Interviewer: The target is a bacterial ketosteroid isomerase homolog: MGRGIDVVHTFWERVWQGLDYDAIDELVAEDFVLITGGQRIESRPAFKKWAEGFGSGFDDLTFEVVESFENHDGSRVCSLWRLTGRNNGAFGTEPDGQPIEMSGTAVWIVGEDGKLRSNKVERNAFEVYQQLTTSN

The starting binder is a nanobody: QVQLVETGGGLVQPGGSLKLSCAASGSTVSRFIMGWYRQAPGKQRELVATMFSEGATKSEDSVKGRFTISRDNAKNTVYLQMNSLKPEDTAVYYCNAKTMFGGIRDYWGQGTQVTVSS

A model of the two together, with the target as the first chain:
Amino acid sequence: MGRGIDVVHTFWERVWQGLDYDAIDELVAEDFVLITGGQRIESRPAFKKWAEGFGSGFDDLTFEVVESFENHDGSRVCSLWRLTGRNNGAFGTEPDGQPIEMSGTAVWIVGEDGKLRSNKVERNAFEVYQQLTTSN
Amino acid sequence: QVQLVETGGGLVQPGGSLKLSCAASGSTVSRFIMGWYRQAPGKQRELVATMFSEGATKSEDSVKGRFTISRDNAKNTVYLQMNSLKPEDTAVYYCNAKTMFGGIRDYWGQGTQVTVSS
Repeated sequence: MGRGIDVVHTFWERVWQGLDYDAIDELVAEDFVLITGGQRIESRPAFKKWAEGFGSGFDDLTFEVVESFENHDGSRVCSLWRLTGRNNGAFGTEPDGQPIEMSGTAVWIVGEDGKLRSNKVERNAFEVYQQLTTSN
Repeated sequence: QVQLVETGGGLVQPGGSLKLSCAASGSTVSRFIMGWYRQAPGKQRELVATMFSEGATKSEDSVKGRFTISRDNAKNTVYLQMNSLKPEDTAVYYCNAKTMFGGIRDYWGQGTQVTVSS
């Protein structure tokens, strides 16, 4: 593993582009914290379960890193990303195959040991949820 | 701009082995998620193995333990070692390169036929 940004890009590639959730065991600290849309998910096992569940809400999931940058020592990394897929129950909605396009910003803390320690994510989930529940 | 050429397909008996090669030009294979896919007649194309840019690999359940993807960066080539071949492995095998940045782009080779038959 190289710089903090390199670890984050490995995570994006393995987990969301390759749907290889076992990478979480390799890249993520035991006491990891995800903060996403008002939820707090604590621990590596809980995060892995959450990721598997989140990903299962989409068919044909694609994931693009639009931009990334890091602070001077790589302890903080920010990525802008875009996700597309077809609705298979995303956000607890009816799995109706509607196309989804979602974007977000993730801010990571990377530990001195090169492990991912936290991620705070904001995404346009409200707009997506409204589309999935009020559009036909 | 990436061009992928698969070689190594052919006719083989059940239980036999083949090694497929995917030679890349126009960019280095280590910049991509490299994959092997296959498509049997009348079926949808399916992923069989993945090489991530940093070197980790994954074989899908249908071929786990029998097929292994590997990479030679000096030759800019990705391989699929196929062992214990079965008739149901008969398909056209395609090499794929996927980008992470600049929009999602797939680059595909033309495919190489693998036929497992007595």

Where do they meet?

Designer: Numbering each chain sequentially, without an antibody scheme, the site spans the target's helical residues from H9 to G18, loop residues L19 and D20, and a strand from T62 to S68. The binder's CDR1 and CDR2 loops face the helix, while CDR3 also reaches the strand. All structures and outcomes here are computed predictions, not measurements.

Interviewer: Each step alters the best design so far, the template. Binder I33 touches target E13 and Q17, and F101 touches target H9 and V65. In what direction, if any, would I33V with F101E move binding?

Designer: Sharply downward, in the prediction, so the template stays. No reliable complex emerges, leaving no contacts to explain the loss.

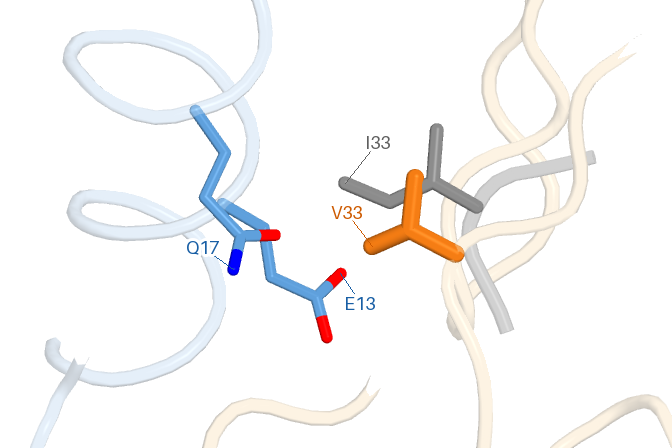
Binder change I33V beside target E13 and Q17, with the old side chain gray, the new one orange and target residues blue. Only one of the repeated predictions is pictured each time, with dashes for its possible hydrogen bonds; the description keeps to bonds found in a majority of the models.

Interviewer: Binder M100 lies against target H9 and V65, while G102 just grazes target E64. Tell me whether M100I with G102Q leaves binding better or worse.

Designer: Far better, as modelled, and this becomes the template. I100 adds contacts with target W12, E13 and Q17. Q102 meets target E64 and V66 and forms a backbone hydrogen bond with V65. Fuller helix packing and strand pairing may both contribute.

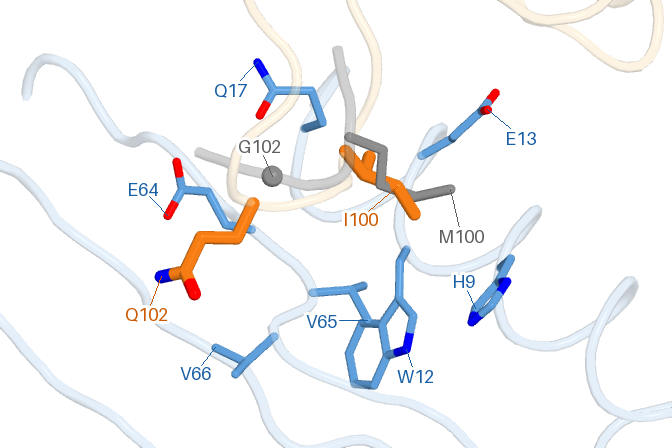
M100I and G102Q with target W12, E13, Q17 and E64 to V66.

Interviewer: Binder E54 forms a salt bridge with target R14 but sits near E13. Binder Q102 touches target E64 and V66, and D106 has no lasting contact. How do E54D, Q102Y and D106N affect recognition?

Designer: Predicted recognition improves, and all three carry forward. The shorter D54 keeps the bridge and probably eases repulsion from target E13. Y102 lies along target V66 and E67, while N106 remains unengaged. Their shares cannot be separated.

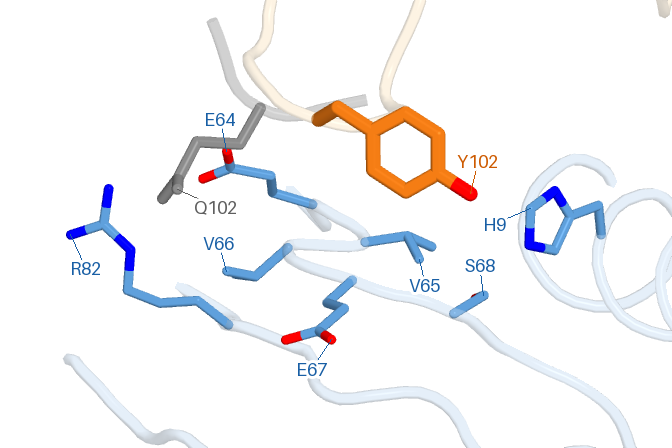
Q102Y beside target H9 and the strand from E64 to S68.

Interviewer: Binder I100 now contacts target W12, E13, Q17 and F63; F101 contacts target H9, E13 and V65; and Y102 covers the strand. Do I100L, F101Y and Y102R do anything to binding at all?

Designer: Yes, they greatly weaken predicted binding. L100 trades target F63 for V65, Y101 leaves target E13, and R102 keeps only its backbone bond. Lost packing is a plausible cause.

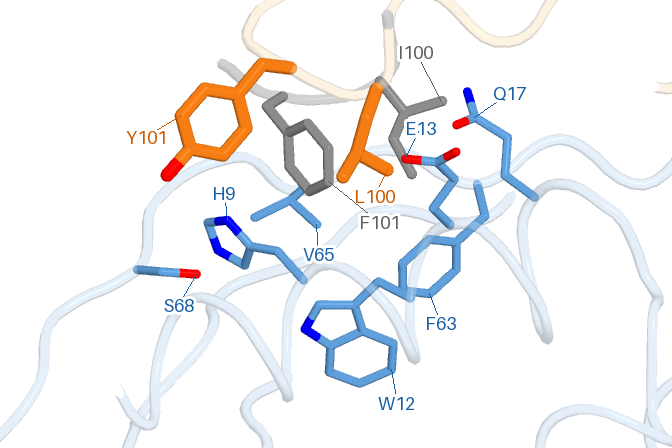
I100L and F101Y among target H9, W12, E13, Q17, F63 and V65.

Interviewer: Binder F101 spans helix and strand, and I104 rests on target E64. Does the F101Q, I104T variant bind more tightly than the template?

Designer: No, computed binding is much weaker. Q101 touches only target H9, and T104 shifts to target T62. These polar side chains probably replace the hydrophobic cover poorly.

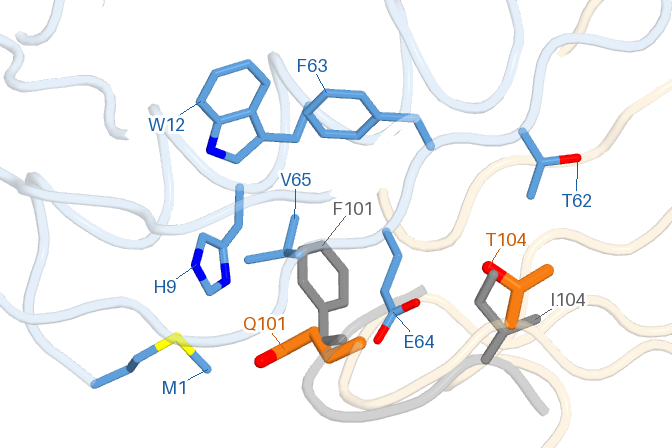
F101Q and I104T with target H9, T62, E64 and V65.

Interviewer: Binder S53 hydrogen-bonds to target E13, I100 nestles against the helix, and I104 meets target E64. True or false: S53Y, I100R and I104R would favor binding.

Designer: False; they are predicted to disfavor it strongly. The binder finds no dependable placement, so crowding by the larger side chains is only a guess.

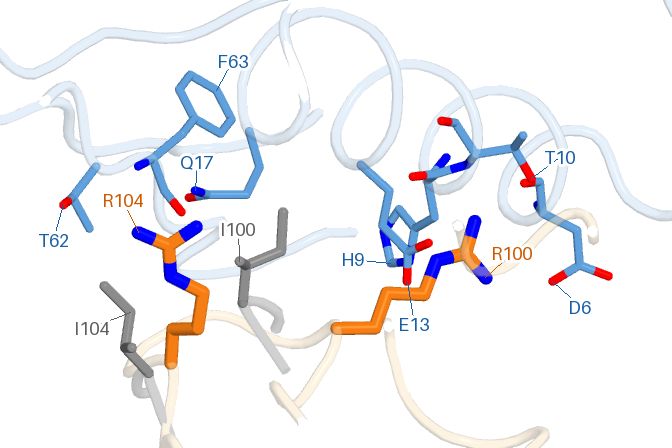
I100R and I104R laid onto the template's pose, near target H9, E13, Q17, T62 and F63.

Interviewer: Binder F52 covers target E13, R14, G18 and D20, and Y102 covers target V66 and E67. Which way would F52M with Y102F move binding?

Designer: Downward, in the model. M52 loses target G18 and D20, whereas F102 retains tyrosine's contacts. That suggests the ring at 52 matters, though neither change is isolated.

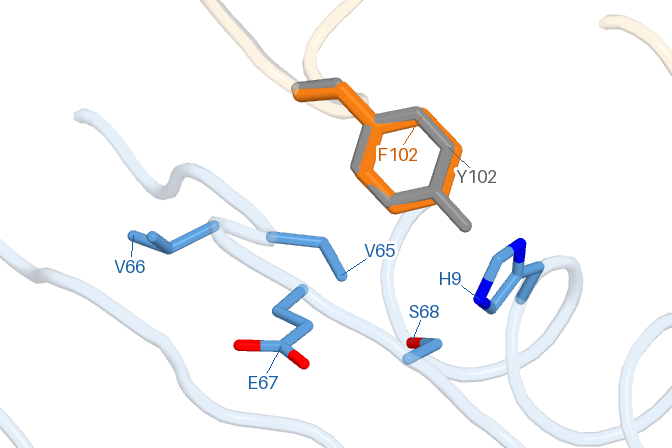
Y102F beside target H9 and V65 to S68.

Interviewer: Binder K58 hydrogen-bonds to the target backbone at G18 and L19, while F101 and Y102 sit around target V65. Is binding better or worse with K58F, F101Y and Y102M?

Designer: Much worse, by prediction. F58 cannot donate those bonds, and M102 loses the strand packing. These losses may outweigh Y101's new hydrogen bond to the backbone of target H9.

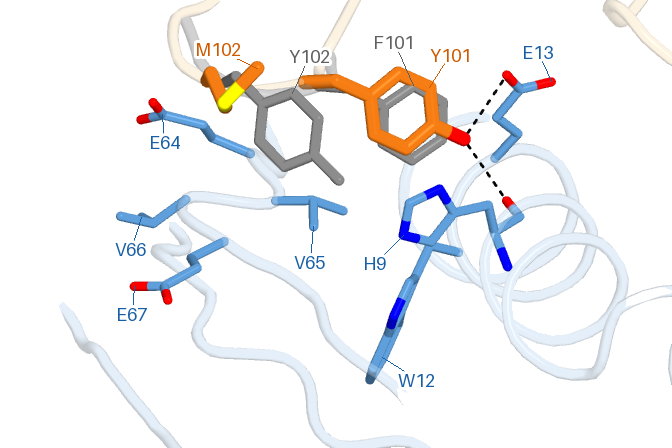
F101Y and Y102M with target H9, E13 and V65 to E67.

Interviewer: Neither R31 nor T99 of the binder touches the target consistently. Help me understand the effect of R31S with T99Y on recognition.

Designer: Modelled recognition improves, and both join the template. Neither new residue makes steady contact, although binder K98 now reaches target Q17. An effect on loop shape is possible, but the contacts don't settle it.

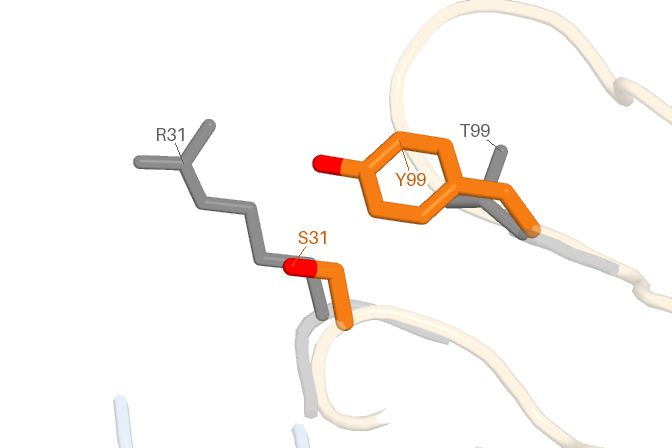
R31S and T99Y, with no target residue close enough to draw.

Interviewer: Binder F101 touches target H9, E13 and V65; Y102 now spans target V65 to E67; and I104 meets target E64. Do F101V, Y102N and I104R do anything to binding?

Designer: Yes, they are expected to weaken it greatly. R104 gains a salt bridge with target E64, but V101 reaches only target V65 and N102 keeps just its backbone bond. The charge pair apparently cannot make up for both rings.

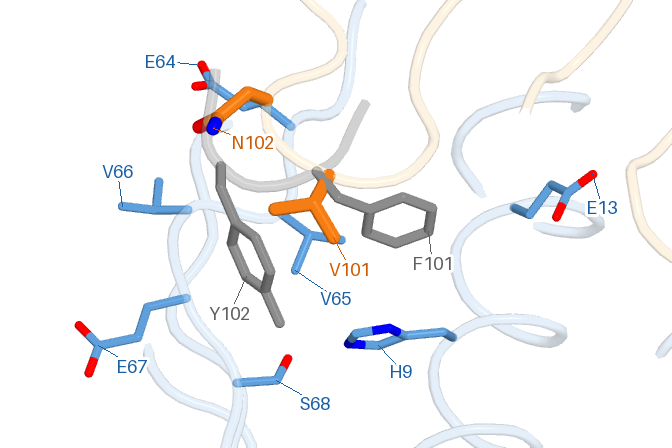
Y102N and F101V near target H9, E13 and V65 to E67.

Interviewer: Binder S53 bonds to target E13, and G103's backbone bonds to target E64. Does the S53Q, G103I variant bind more tightly?

Designer: No, predicted binding is far weaker. Q53 keeps a side-chain bond to target E13 but loses the backbone one. I103 disengages, and binder I100 loses target W12 and F63. The loop may need glycine's flexibility.

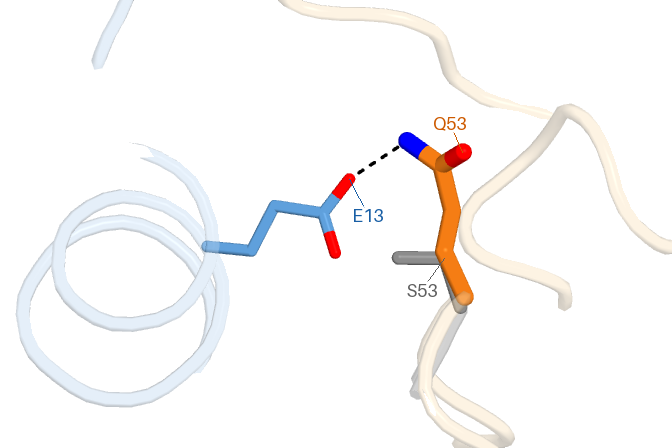
S53Q beside target E13.

Interviewer: Binder I33 rests on target E13 and Q17, S53 bonds to that same glutamate, and Y102 lines the strand. True or false: I33G, S53F and Y102T would favor binding.

Designer: False; computed binding falls steeply. G33 hardly reaches the helix, and T102 loses the strand packing. F53 touches target H9, T10 and E13 but lacks serine's bonding hydroxyl. Any of these losses could matter.

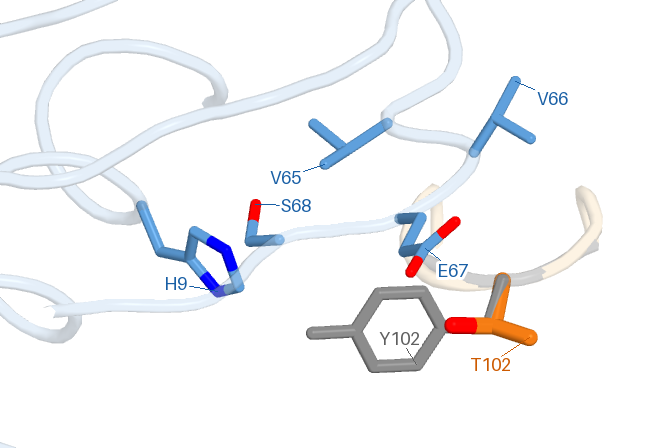
Y102T with target H9 and V65 to S68.

Interviewer: Binder I100 reaches target W12, E13, Q17 and F63, and Y102 covers target V65 to E67. Where would I100V with Y102R move binding?

Designer: Far downward, as predicted. Both backbone bonds survive, but V100's side chain meets only target Q17 and R102's settles nowhere. Backbone pairing alone seems insufficient.

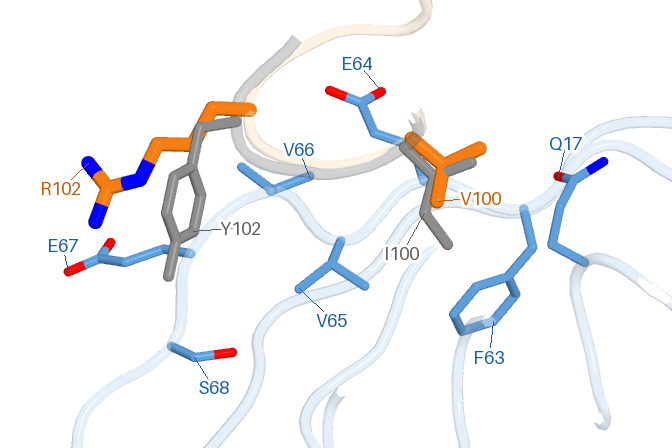
I100V and Y102R near target Q17 and F63 to S68.

Interviewer: Binder D54 touches target T10 and pairs with target R14, near the like-charged E26. Binder Y102 lies on the strand. Tell me whether D54Q with Y102W leaves binding better or worse.

Designer: Neither; predicted binding is about equal, and the template stays. Q54 sheds both the salt bridge and the repulsion, while W102 adds target H9 and S68. Gains and losses may cancel.

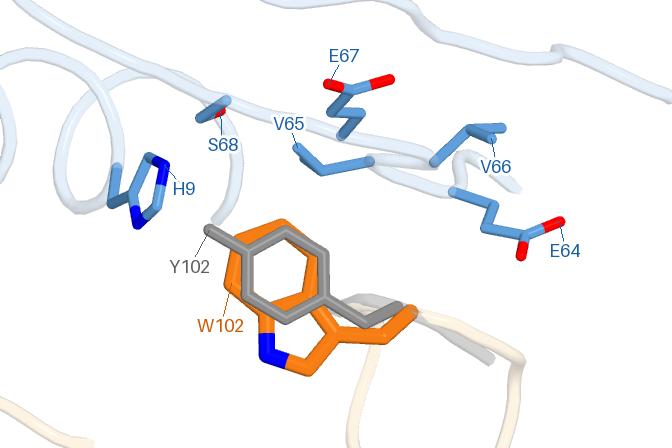
Y102W beside target H9 and E64 to S68.

Interviewer: Binder F52 spans target E13, R14, G18 and D20, with Y102 still along the strand. How does F52L with Y102W affect recognition?

Designer: Modelled recognition suffers badly. L52 retains only target G18, and W102 here keeps its backbone bond but packs only against target H9. Since tryptophan is tolerated alongside D54Q, F52L is the likelier cause.

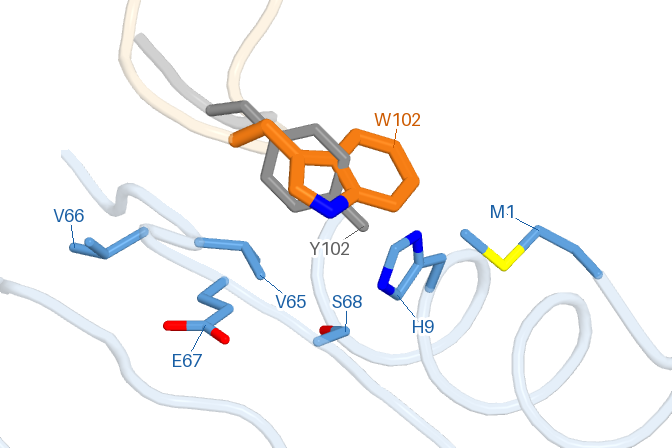
Y102W with target M1, H9 and V65 to S68.

Interviewer: Binder S53 bonds to target E13, I100 sits between helix and strand, and Y102 covers target V65 to E67. Do S53F, I100V and Y102H do anything to binding?

Designer: Yes, they weaken it greatly in the prediction. The complex is too uncertain for contacts to tell us why.

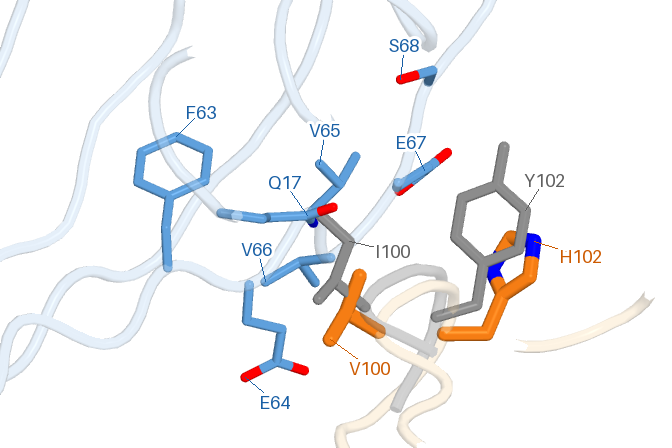
I100V and Y102H near target Q17 and F63 to S68.

Interviewer: Which design comes out best overall?

Designer: The one carrying R31S, E54D, T99Y, M100I, G102Y and D106N. It has a confidently modelled interface and is predicted to bind far better than the starting binder.

Its sequence is: QVQLVETGGGLVQPGGSLKLSCAASGSTVSSFIMGWYRQAPGKQRELVATMFSDGATKSEDSVKGRFTISRDNAKNTVYLQMNSLKPEDTAVYYCNAKYIFYGIRNYWGQGTQVTVSS

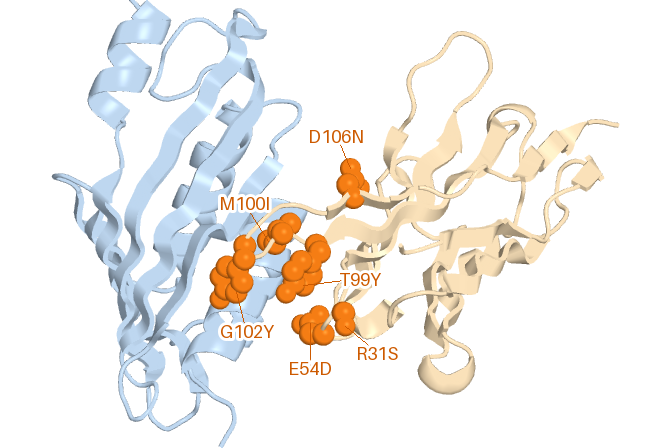
The whole final complex, with the target pale blue, the binder pale orange and side chains that differ from the start as orange spheres.

Interviewer: What does this target want from a binder?

Designer: The predictions favor a CDR3 that pairs its backbone with target V65 and packs closely around it: isoleucine at 100, phenylalanine at 101 and a large aromatic, tyrosine or perhaps tryptophan, at 102. Glycine at 103 and isoleucine at 104 engage target E64.

Along the helix and adjoining loop, they favor isoleucine at 33, phenylalanine at 52, serine at 53 to bond with target E13, a short acid at 54 facing target R14, though glutamine may serve, and lysine at 58 to reach the target backbone.

They disfavor variants that shrink 33 or 100, enlarge 53 or 103, or remove the rings at 52, 101 or 102. Because the changes come in groups, each single-position preference remains an inference.